# Side-chain swaps in a minibinder against human BolA-like protein 3

The binder covers a patch of human BolA-like protein 3 made of an exposed β-strand edge, the helical surface beside it and the loops around the neighbouring sheet face. It is an 87-residue minibinder that meets this patch with both helix and strands. Nothing here has been assayed: the structures and all changes in binding are a model's predictions.

Target sequence: MAAWSPAAAAPLLRGIRGLPLHHRMFATQTEGELRVTQILKEKFPRATAIKVTDISGGCGAMYEIKIESEEFKEKRTVQQHQMVNQALKEEIKEMHGLRIFTSVPKR

Starting binder: MSRARRRAIRVLRRYRRRALRAGQRDLARFFLIAIRALRAGPSEPSRTFIFPEKEYESRRSRRGERYTFKLTIISESDDDIEIIEEQ

Backbone model:
Amino acid sequence: MAAWSPAAAAPLLRGIRGLPLHHRMFATQTEGELRVTQILKEKFPRATAIKVTDISGGCGAMYEIKIESEEFKEKRTVQQHQMVNQALKEEIKEMHGLRIFTSVPKR
Amino acid sequence: MSRARRRAIRVLRRYRRRALRAGQRDLARFFLIAIRALRAGPSEPSRTFIFPEKEYESRRSRRGERYTFKLTIISESDDDIEIIEEQ
């Protein structure tokens, strides 16, 4: 039960409420993006690339996941995507949708 | 466009129409994103769309009627599309 320290971990996002997105906001991950990324790192420890993007405007309703891992070697695309789906089984319940891209590293 | 791809789009359109009738515009938009991705050109990108189990009421028909569904569409290529529906 780690106590998340919102004062220490939360940036003071004073200029962004109700305003158009700034380039710096584009580079900042949402809490949901970070959480999904961490879960994927734990479930796919040999992943060479993980990118999670909230494509629902930041409300956590839909994510796009791009993940590259040796764990996908010699598996059909459907199996690769099912592995990701199972890794996020509990988190998916809070979403409207998920878009998954998988790849195998070239070596 | 292959027969499998057309079938997947028909399924998605059916779900989108239900979502729109129920006033679920964000959900309908996510179905539309999947439809557009399946209609996109010959680059045949591998992708999966998962619409996790949802429950919602119809706005225009019967009170208390619940629509539940779980939909997964896996597109590996133009001819290799798997559709998994659970209701």

Each mutant is built on, and compared with, the reference, meaning the best design so far. Swaps always refer to binder residues.

## 1. T48N, I74V, E76L

After T48N, I74V and E76L, the binder is predicted to bind more loosely, though with some doubt. In the reference, binder Thr48 hydrogen-bonds to target His81 and pairs its backbone with target Ile100. Binder Ile74 rests on target Val78, and binder Glu76 forms a salt bridge with target Arg76 and a hydrogen bond with Thr77. The mutant cannot be placed reliably, so no single swap can be blamed. The starting design remains the reference.

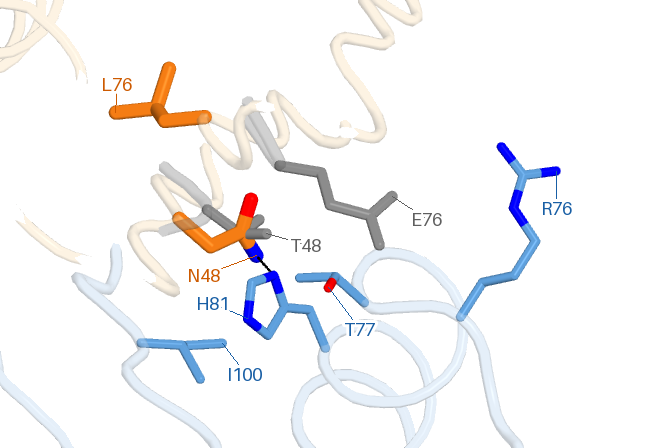
T48N and E76L near target Arg76, Thr77, His81 and Ile100, with old side chains gray, new ones orange and target residues blue. Dashes in these pictures mark polar contacts in a single prediction; the text follows the consensus of the predictions, so the two can differ.

## 2. F49D, P52V, I74Q

Modelling F49D, P52V and I74Q suggests poorer binding to the target. Binder Phe49 originally lies against target Arg99, binder Pro52 against target Ile92 and His96, and binder Ile74 against target Val78. Aspartate and glutamine may remove useful nonpolar surface, but the mutant has no dependable pose to confirm this. The swaps are dropped.

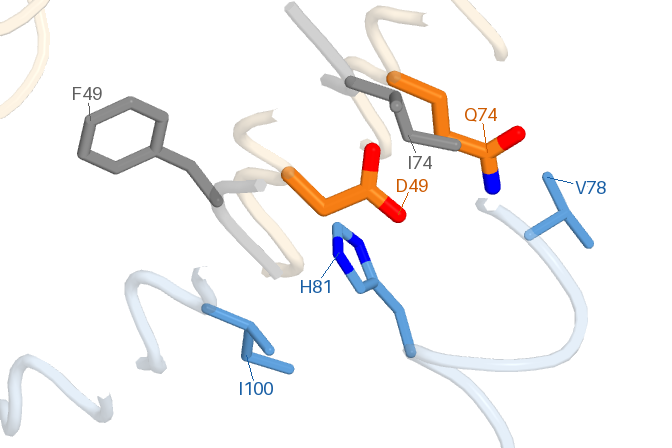
F49D and I74Q, with the old binder laid onto the new pose, near target Val78, His81 and Ile100.

## 3. S46H, E76S, D80E

With S46H, E76S and D80E present, the binder's hold is expected to stay about the same. Binder His46 leans on target Phe101, which the serine only grazes. Binder positions 76 and 80 lose their salt bridges to target Arg76, while the binder resettles and brings its Ile33 against target Ser56 and Met62. Those salt bridges may be dispensable, or the new packing may offset their loss. The reference stays.

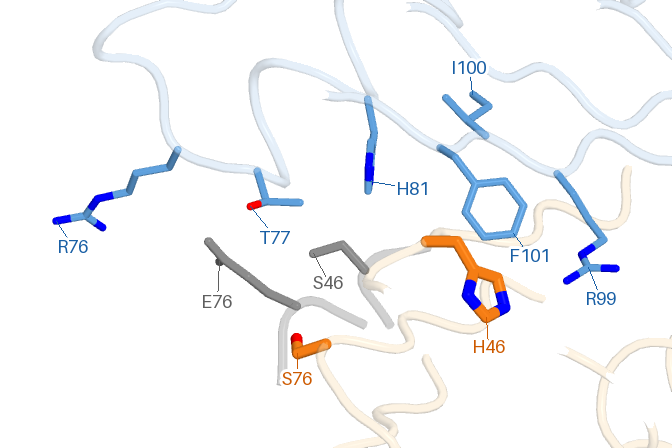
S46H and E76S among target Arg76, Thr77, His81 and Phe101.

## 4. T48P, I50F, S61R

If T48P, I50F and S61R go ahead, the reference is predicted to remain the better binder, so it is kept. Binder Thr48 and Ile50 make backbone hydrogen bonds with target Ile100 and Leu98 respectively, extending the target's sheet, while binder Ser61 makes no lasting contact. Proline lacks an amide hydrogen and could disrupt that pairing. This is only an inference, since the swaps come together and the mutant's placement is uncertain.

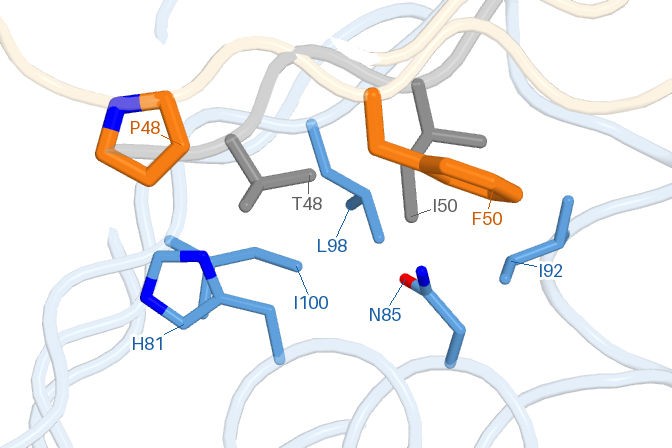
I50F and T48P beside target His81, Asn85, Leu98 and Ile100.

## 5. I50E

The binder with I50E is predicted to bind less avidly than the reference, a probable rather than firm result. Binder Ile50 nestles against target Asn85 and Ile100, where a carboxylate might pay a price for shedding water. No trustworthy pose emerges for the mutant, and isoleucine stays.

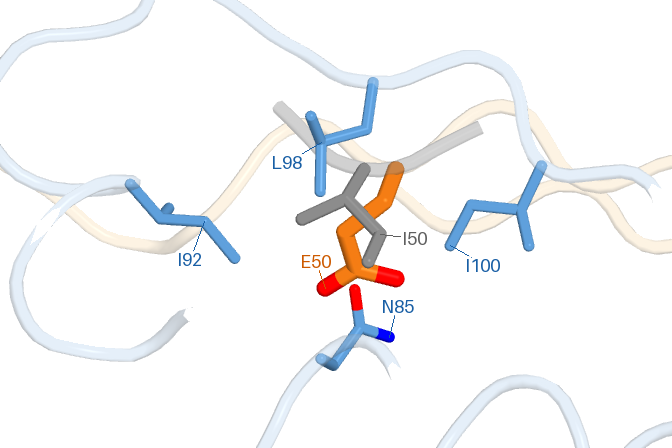
I50E beside target Asn85, Ile92, Leu98 and Ile100.

## 6. P52W, K54N, E76T

After P52W, K54N and E76T, predicted binding is probably looser. In the reference, binder Pro52 sits against target Ile92 and His96, binder Lys54 hydrogen-bonds to the backbone of target Met95, and binder Glu76 pairs with target Arg76. The swaps add bulk and remove charges, but the modelled complex is too uncertain to show which matters. None is retained.

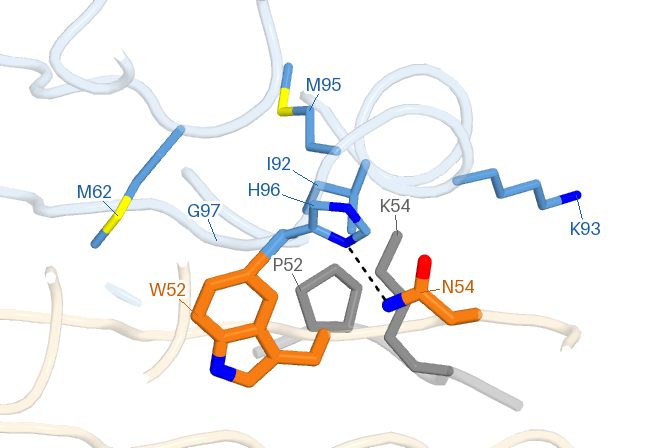
P52W and K54N near target Ile92, Lys93, Met95 and His96.

## 7. F30T

Modelling F30T suggests far better binding to the target. Phe30, on the binder's second helix, touches target Ser56, Ala61, Met62 and His96, and threonine keeps all of these except Ser56. Binder Ile33 and Phe51 now reach target Met62, and binder Glu44 gains a salt bridge with target Lys66. The smaller side chain plausibly lets its neighbours close in where the ring holds them off. This mutant becomes the reference.

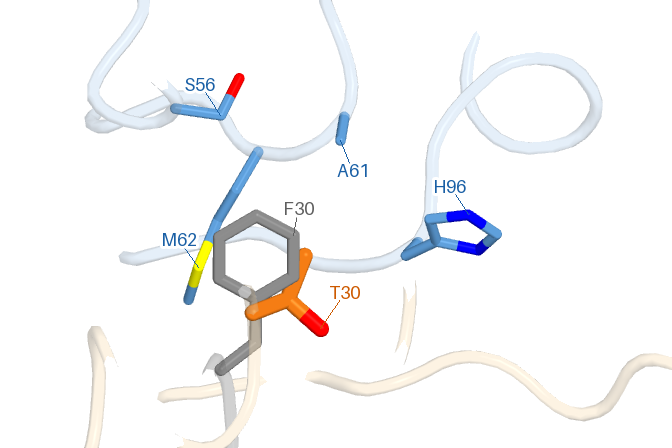
F30T facing target Ser56, Ala61, Met62 and His96.

## 8. S46D, R47T, K54R

Provided S46D, R47T and K54R are present, the binder's hold is predicted to tighten greatly. Binder Arg47 puts a positive charge near target Arg99. Threonine removes it, hydrogen-bonds to target Arg99 and the Ile100 backbone, and stays against Phe101. Binder Asp46 keeps the hydrogen bond to target Thr77 and adds packing there. Binder Arg54 still bonds to the target's Met95 backbone, but trades target Lys93 for His96.

Relief of charge repulsion is a reasonable explanation, although no swap is tested alone. All three enter the reference.

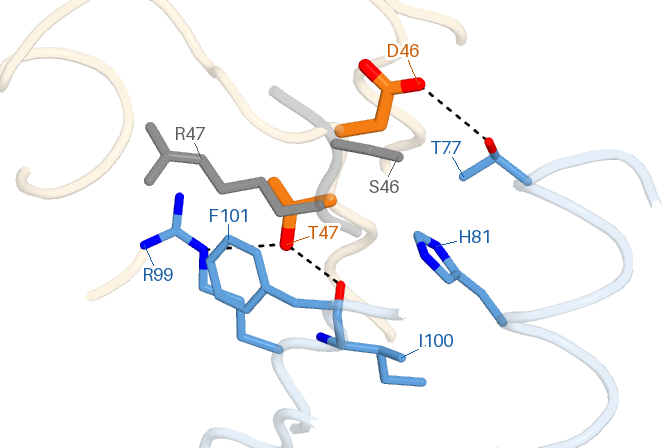
R47T and S46D beside target Thr77, Arg99, Ile100 and Phe101.

## 9. Q24D

If Q24D goes ahead, the reference is expected to be the better binder. Gln24, in a binder loop, has no persistent partner on the target, and aspartate only brushes target His96. Elsewhere, binder Asp46 lets go of target Thr77. These contacts do not clearly explain the decline, and the reference is unchanged.

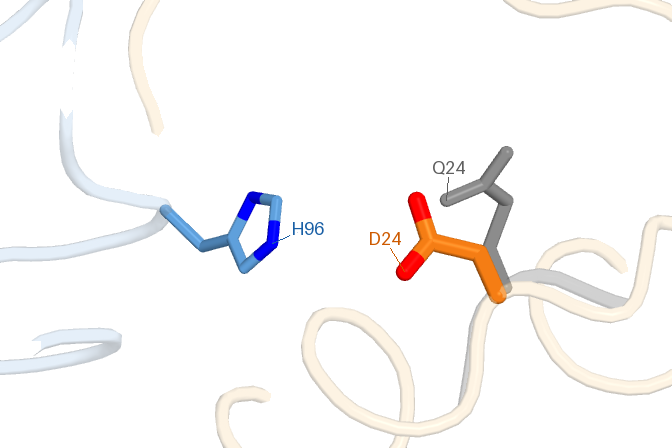
Q24D near target His96.

## 10. E55S

The binder with E55S is predicted to bind about as avidly as the reference. Neither side chain at this loop position engages the target. The binder moves, restoring its Glu44 salt bridge to target Lys66 while losing its Asp46 bond to target Thr77, so losing that bond need not be costly. The swap is not adopted.

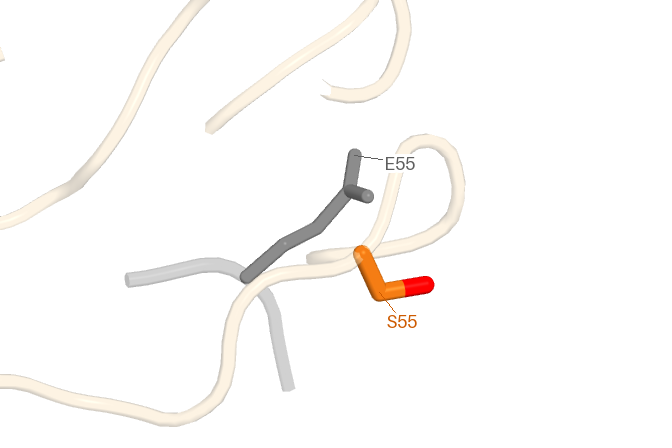
E55S, with no target residue close enough to be drawn.

## 11. T47M, P52W, Y56H

After T47M, P52W and Y56H, the modelled binder binds more loosely. Binder Trp52 spreads across target Ile92 and Met95 through Leu98, much more surface than proline covers. However, binder Met47 loses threonine's hydrogen bonds to target Arg99 and Ile100, and binder His56 loses tyrosine's bond and packing with target His96. The polar losses may outweigh the wider contact, and the swaps are discarded.

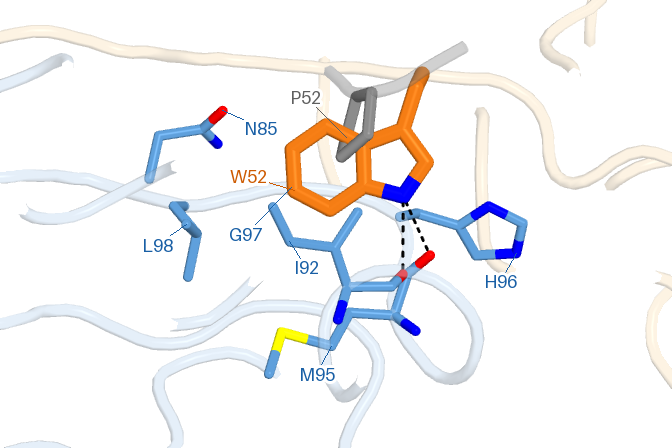
P52W among target Ile92, Met95, His96, Gly97 and Leu98.

## 12. I50E

Modelling I50E on the current reference suggests essentially unchanged binding. Binder Glu50 keeps the backbone pairing with target Leu98 and adds a hydrogen bond to target Asn85. The same swap is probably harmful in mutant 5, where the isoleucine it replaces also lies against target Ile100. That contact is already absent here, which may make a charge easier to accommodate. The reference keeps Ile50.

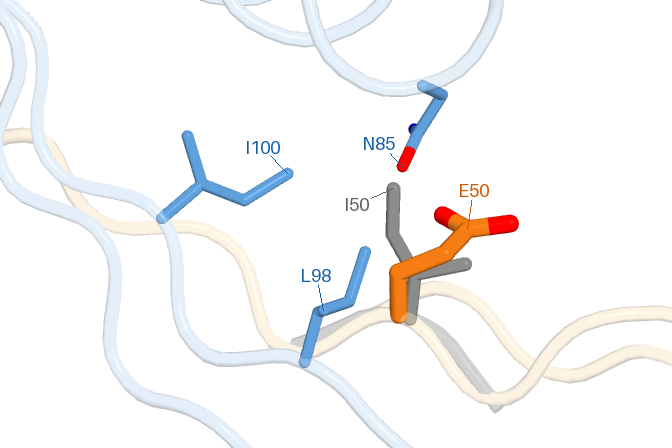
I50E beside target Asn85, Leu98 and Ile100.

## 13. D26K, T30S, T47N

With D26K, T30S and T47N in place, the binder's hold is predicted to loosen. Binder Lys26 reaches target Cys59 and His96, but binder Ser30 loses target Ala61. Binder Asn47 still bonds to target Arg99, though no longer to the Ile100 backbone. Threonine's branched shape may fit better at either position, but the effects cannot be separated. The reference stands.

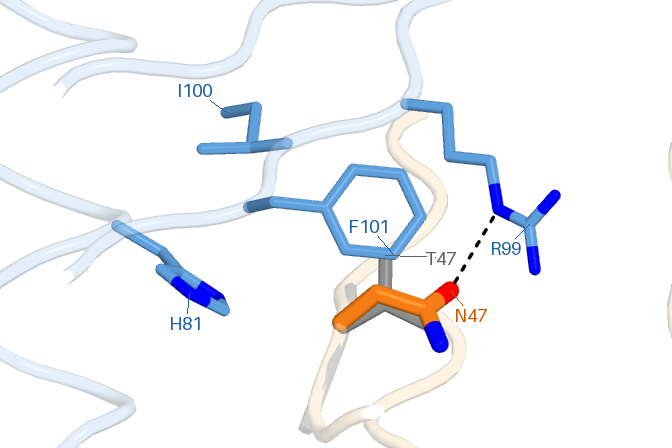
T47N beside target His81, Arg99, Ile100 and Phe101.

## 14. T47W, I50Y, E76M

If T47W, I50Y and E76M are made, the reference is computed to bind better than the mutant. Binder Tyr50 extends to target Ile92, while binder Met76 stays clear of the interface. Binder Trp47 retains contact with target Phe101 but gives up the hydrogen bonds to Arg99 and Ile100. As in mutant 11, bulk may be a poor substitute for those bonds. Nothing is carried forward.

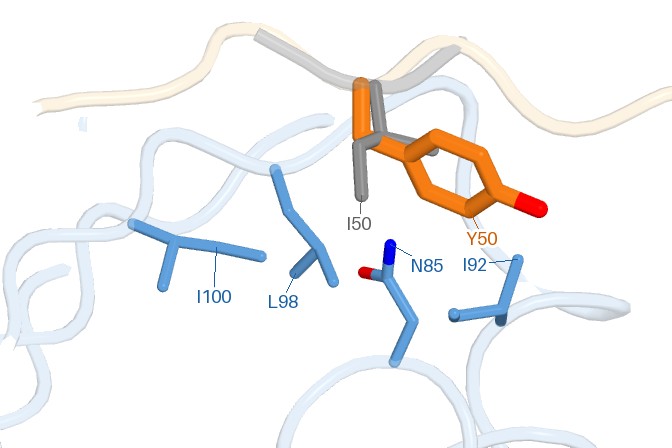
I50Y beside target Asn85, Ile92, Leu98 and Ile100.

## 15. D26K, T47S, T48V

The binder with D26K, T47S and T48V is expected to bind about as avidly as the reference. Its first strand appears to slide by one residue: binder Ser47 takes over Thr48's bonds to target His81 and Ile100, and binder Val48 turns toward target Arg99. Binder Asp46 gains a salt bridge with that arginine, and binder Lys26 meets target Cys59. A hydroxyl still serves target His81, which may explain the tie. The reference is kept.

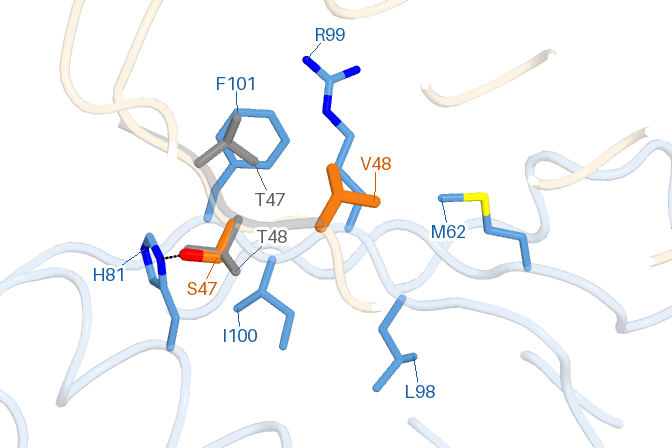
T47S and T48V near target His81, Arg99, Ile100 and Phe101.

## 16. Q24D, D26K, P42S

After Q24D, D26K and P42S, the binder is predicted to bind tighter. The new side chains only skim the surface: binder Asp24 near target His96, binder Lys26 near target Cys59 and His96, and binder Ser42 near target Arg99 and Phe101.

The larger change is along the binder's first strand, where Asp46 leaves target Thr77 for a salt bridge with target Arg99. Binder Thr47 and Phe49 now pair with target Ile100 and Leu98, roles previously held by binder positions 48 and 50. The benefit may be indirect, although a similar slide only ties in mutant 15, and Q24D alone is unfavorable in mutant 9. The three swaps join the reference as a set.

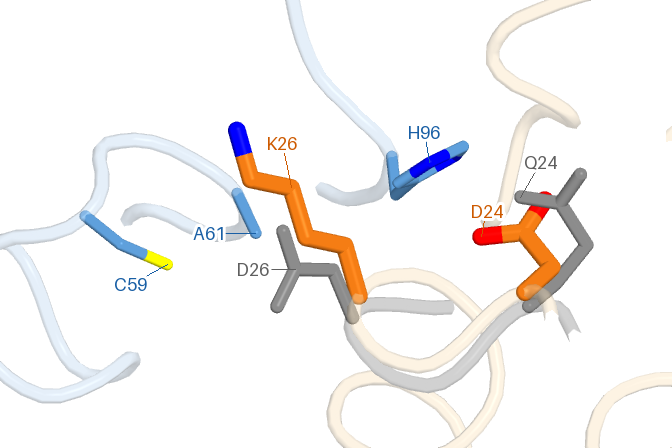
D26K and Q24D near target Cys59, Ala61 and His96.

## 17. T30S, D46N, T47G

Modelling T30S, D46N and T47G suggests far poorer binding to the target. Binder Ser30 draws back from target Met62 and His96. Binder Asn46 loses the salt bridge with target Arg99 and bonds to the target's Thr102 backbone instead. Binder Gly47 gives up both target His81 and the pairing with Ile100. The binder changes position, and its Phe49 leaves target His81, Gln82 and Asn85. Losing a charge while making the strand more flexible plausibly unseats it. The reference stays.

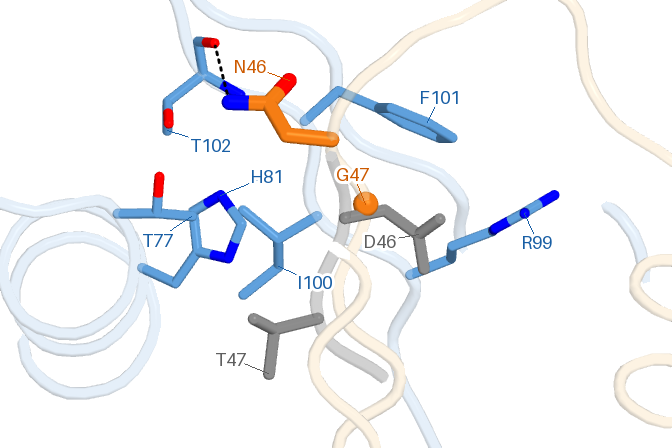
D46N and T47G near target His81, Arg99, Ile100 and Thr102.

## 18. T47S, F49Y, K70R

Provided T47S, F49Y and K70R are present, the binder's hold is predicted to loosen greatly. Binder Phe49 is tucked among target His81, Gln82, Asn85 and Ile100, whereas tyrosine lies by target Met62 and Arg99 and loses the Leu98 pairing. Binder Ser47 also moves toward target Arg99, binder Asp46 loses its salt bridge, and binder Arg70 makes no lasting contact.

Because T47S is tolerated in mutant 15, the tyrosine hydroxyl is a plausible culprit, but the backgrounds differ and F49Y is never isolated. The swaps are dropped.

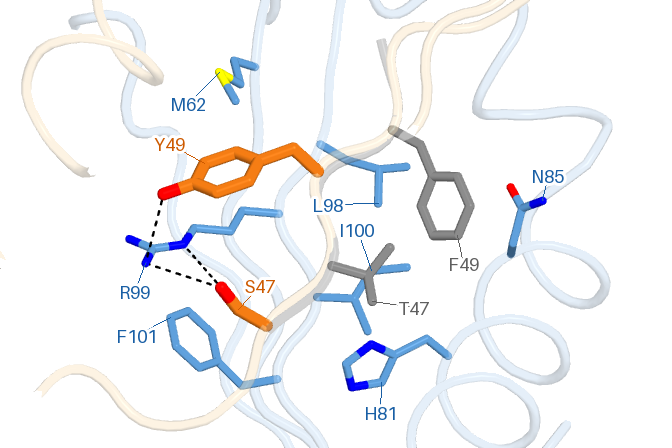
F49Y and T47S among target Met62, His81, Asn85, Arg99 and Ile100.

## What the predictions favor

The best design overall is mutant 16, which carries Q24D, D26K, F30T, P42S, S46D, R47T and K54R. It is predicted to bind far better than the start, and its interface is modelled with confidence.

Final binder: MSRARRRAIRVLRRYRRRALRAGDRKLARTFLIAIRALRAGSSEPDTTFIFPEREYESRRSRRGERYTFKLTIISESDDDIEIIEEQ

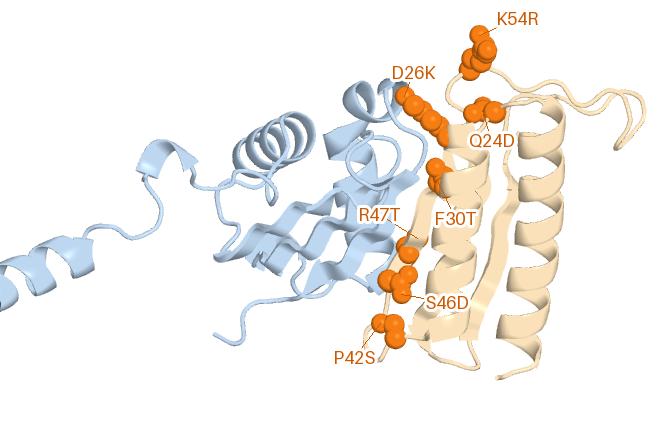
The whole final complex, with the target pale blue, the binder pale orange and side chains that differ from the start as orange spheres.

The predictions favor a binder strand that extends the target's sheet, with binder positions 47, 49 and 51 pairing with the backbones of target Ile100, Leu98 and His96. Position 46 suits an acidic side chain facing target Arg99, and position 47 a small hydroxyl-bearing one, preferably threonine, for target His81. Phenylalanine suits position 49, against target His81, Gln82 and Asn85. Binder Phe51 covers target Ile92, although no alternative is tested there.

On the binder's second helix, threonine in place of phenylalanine at position 30 is the only gain traced to a single swap. It lies against target Met62 and His96, flanked by the binder's nonpolar Leu27 and Ile33. Farther along, binder Ile74 covers target Val78.

The predictions argue against an aromatic ring at binder position 30. Less directly, since the evidence comes from combined swaps, they also disfavor positive charge beside target Arg99, proline or glycine in the pairing strand, bulky residues at binder position 47, and aspartate or tyrosine at 49. Because the strand can slide, each side chain is best judged by the target surface it faces in the current pose.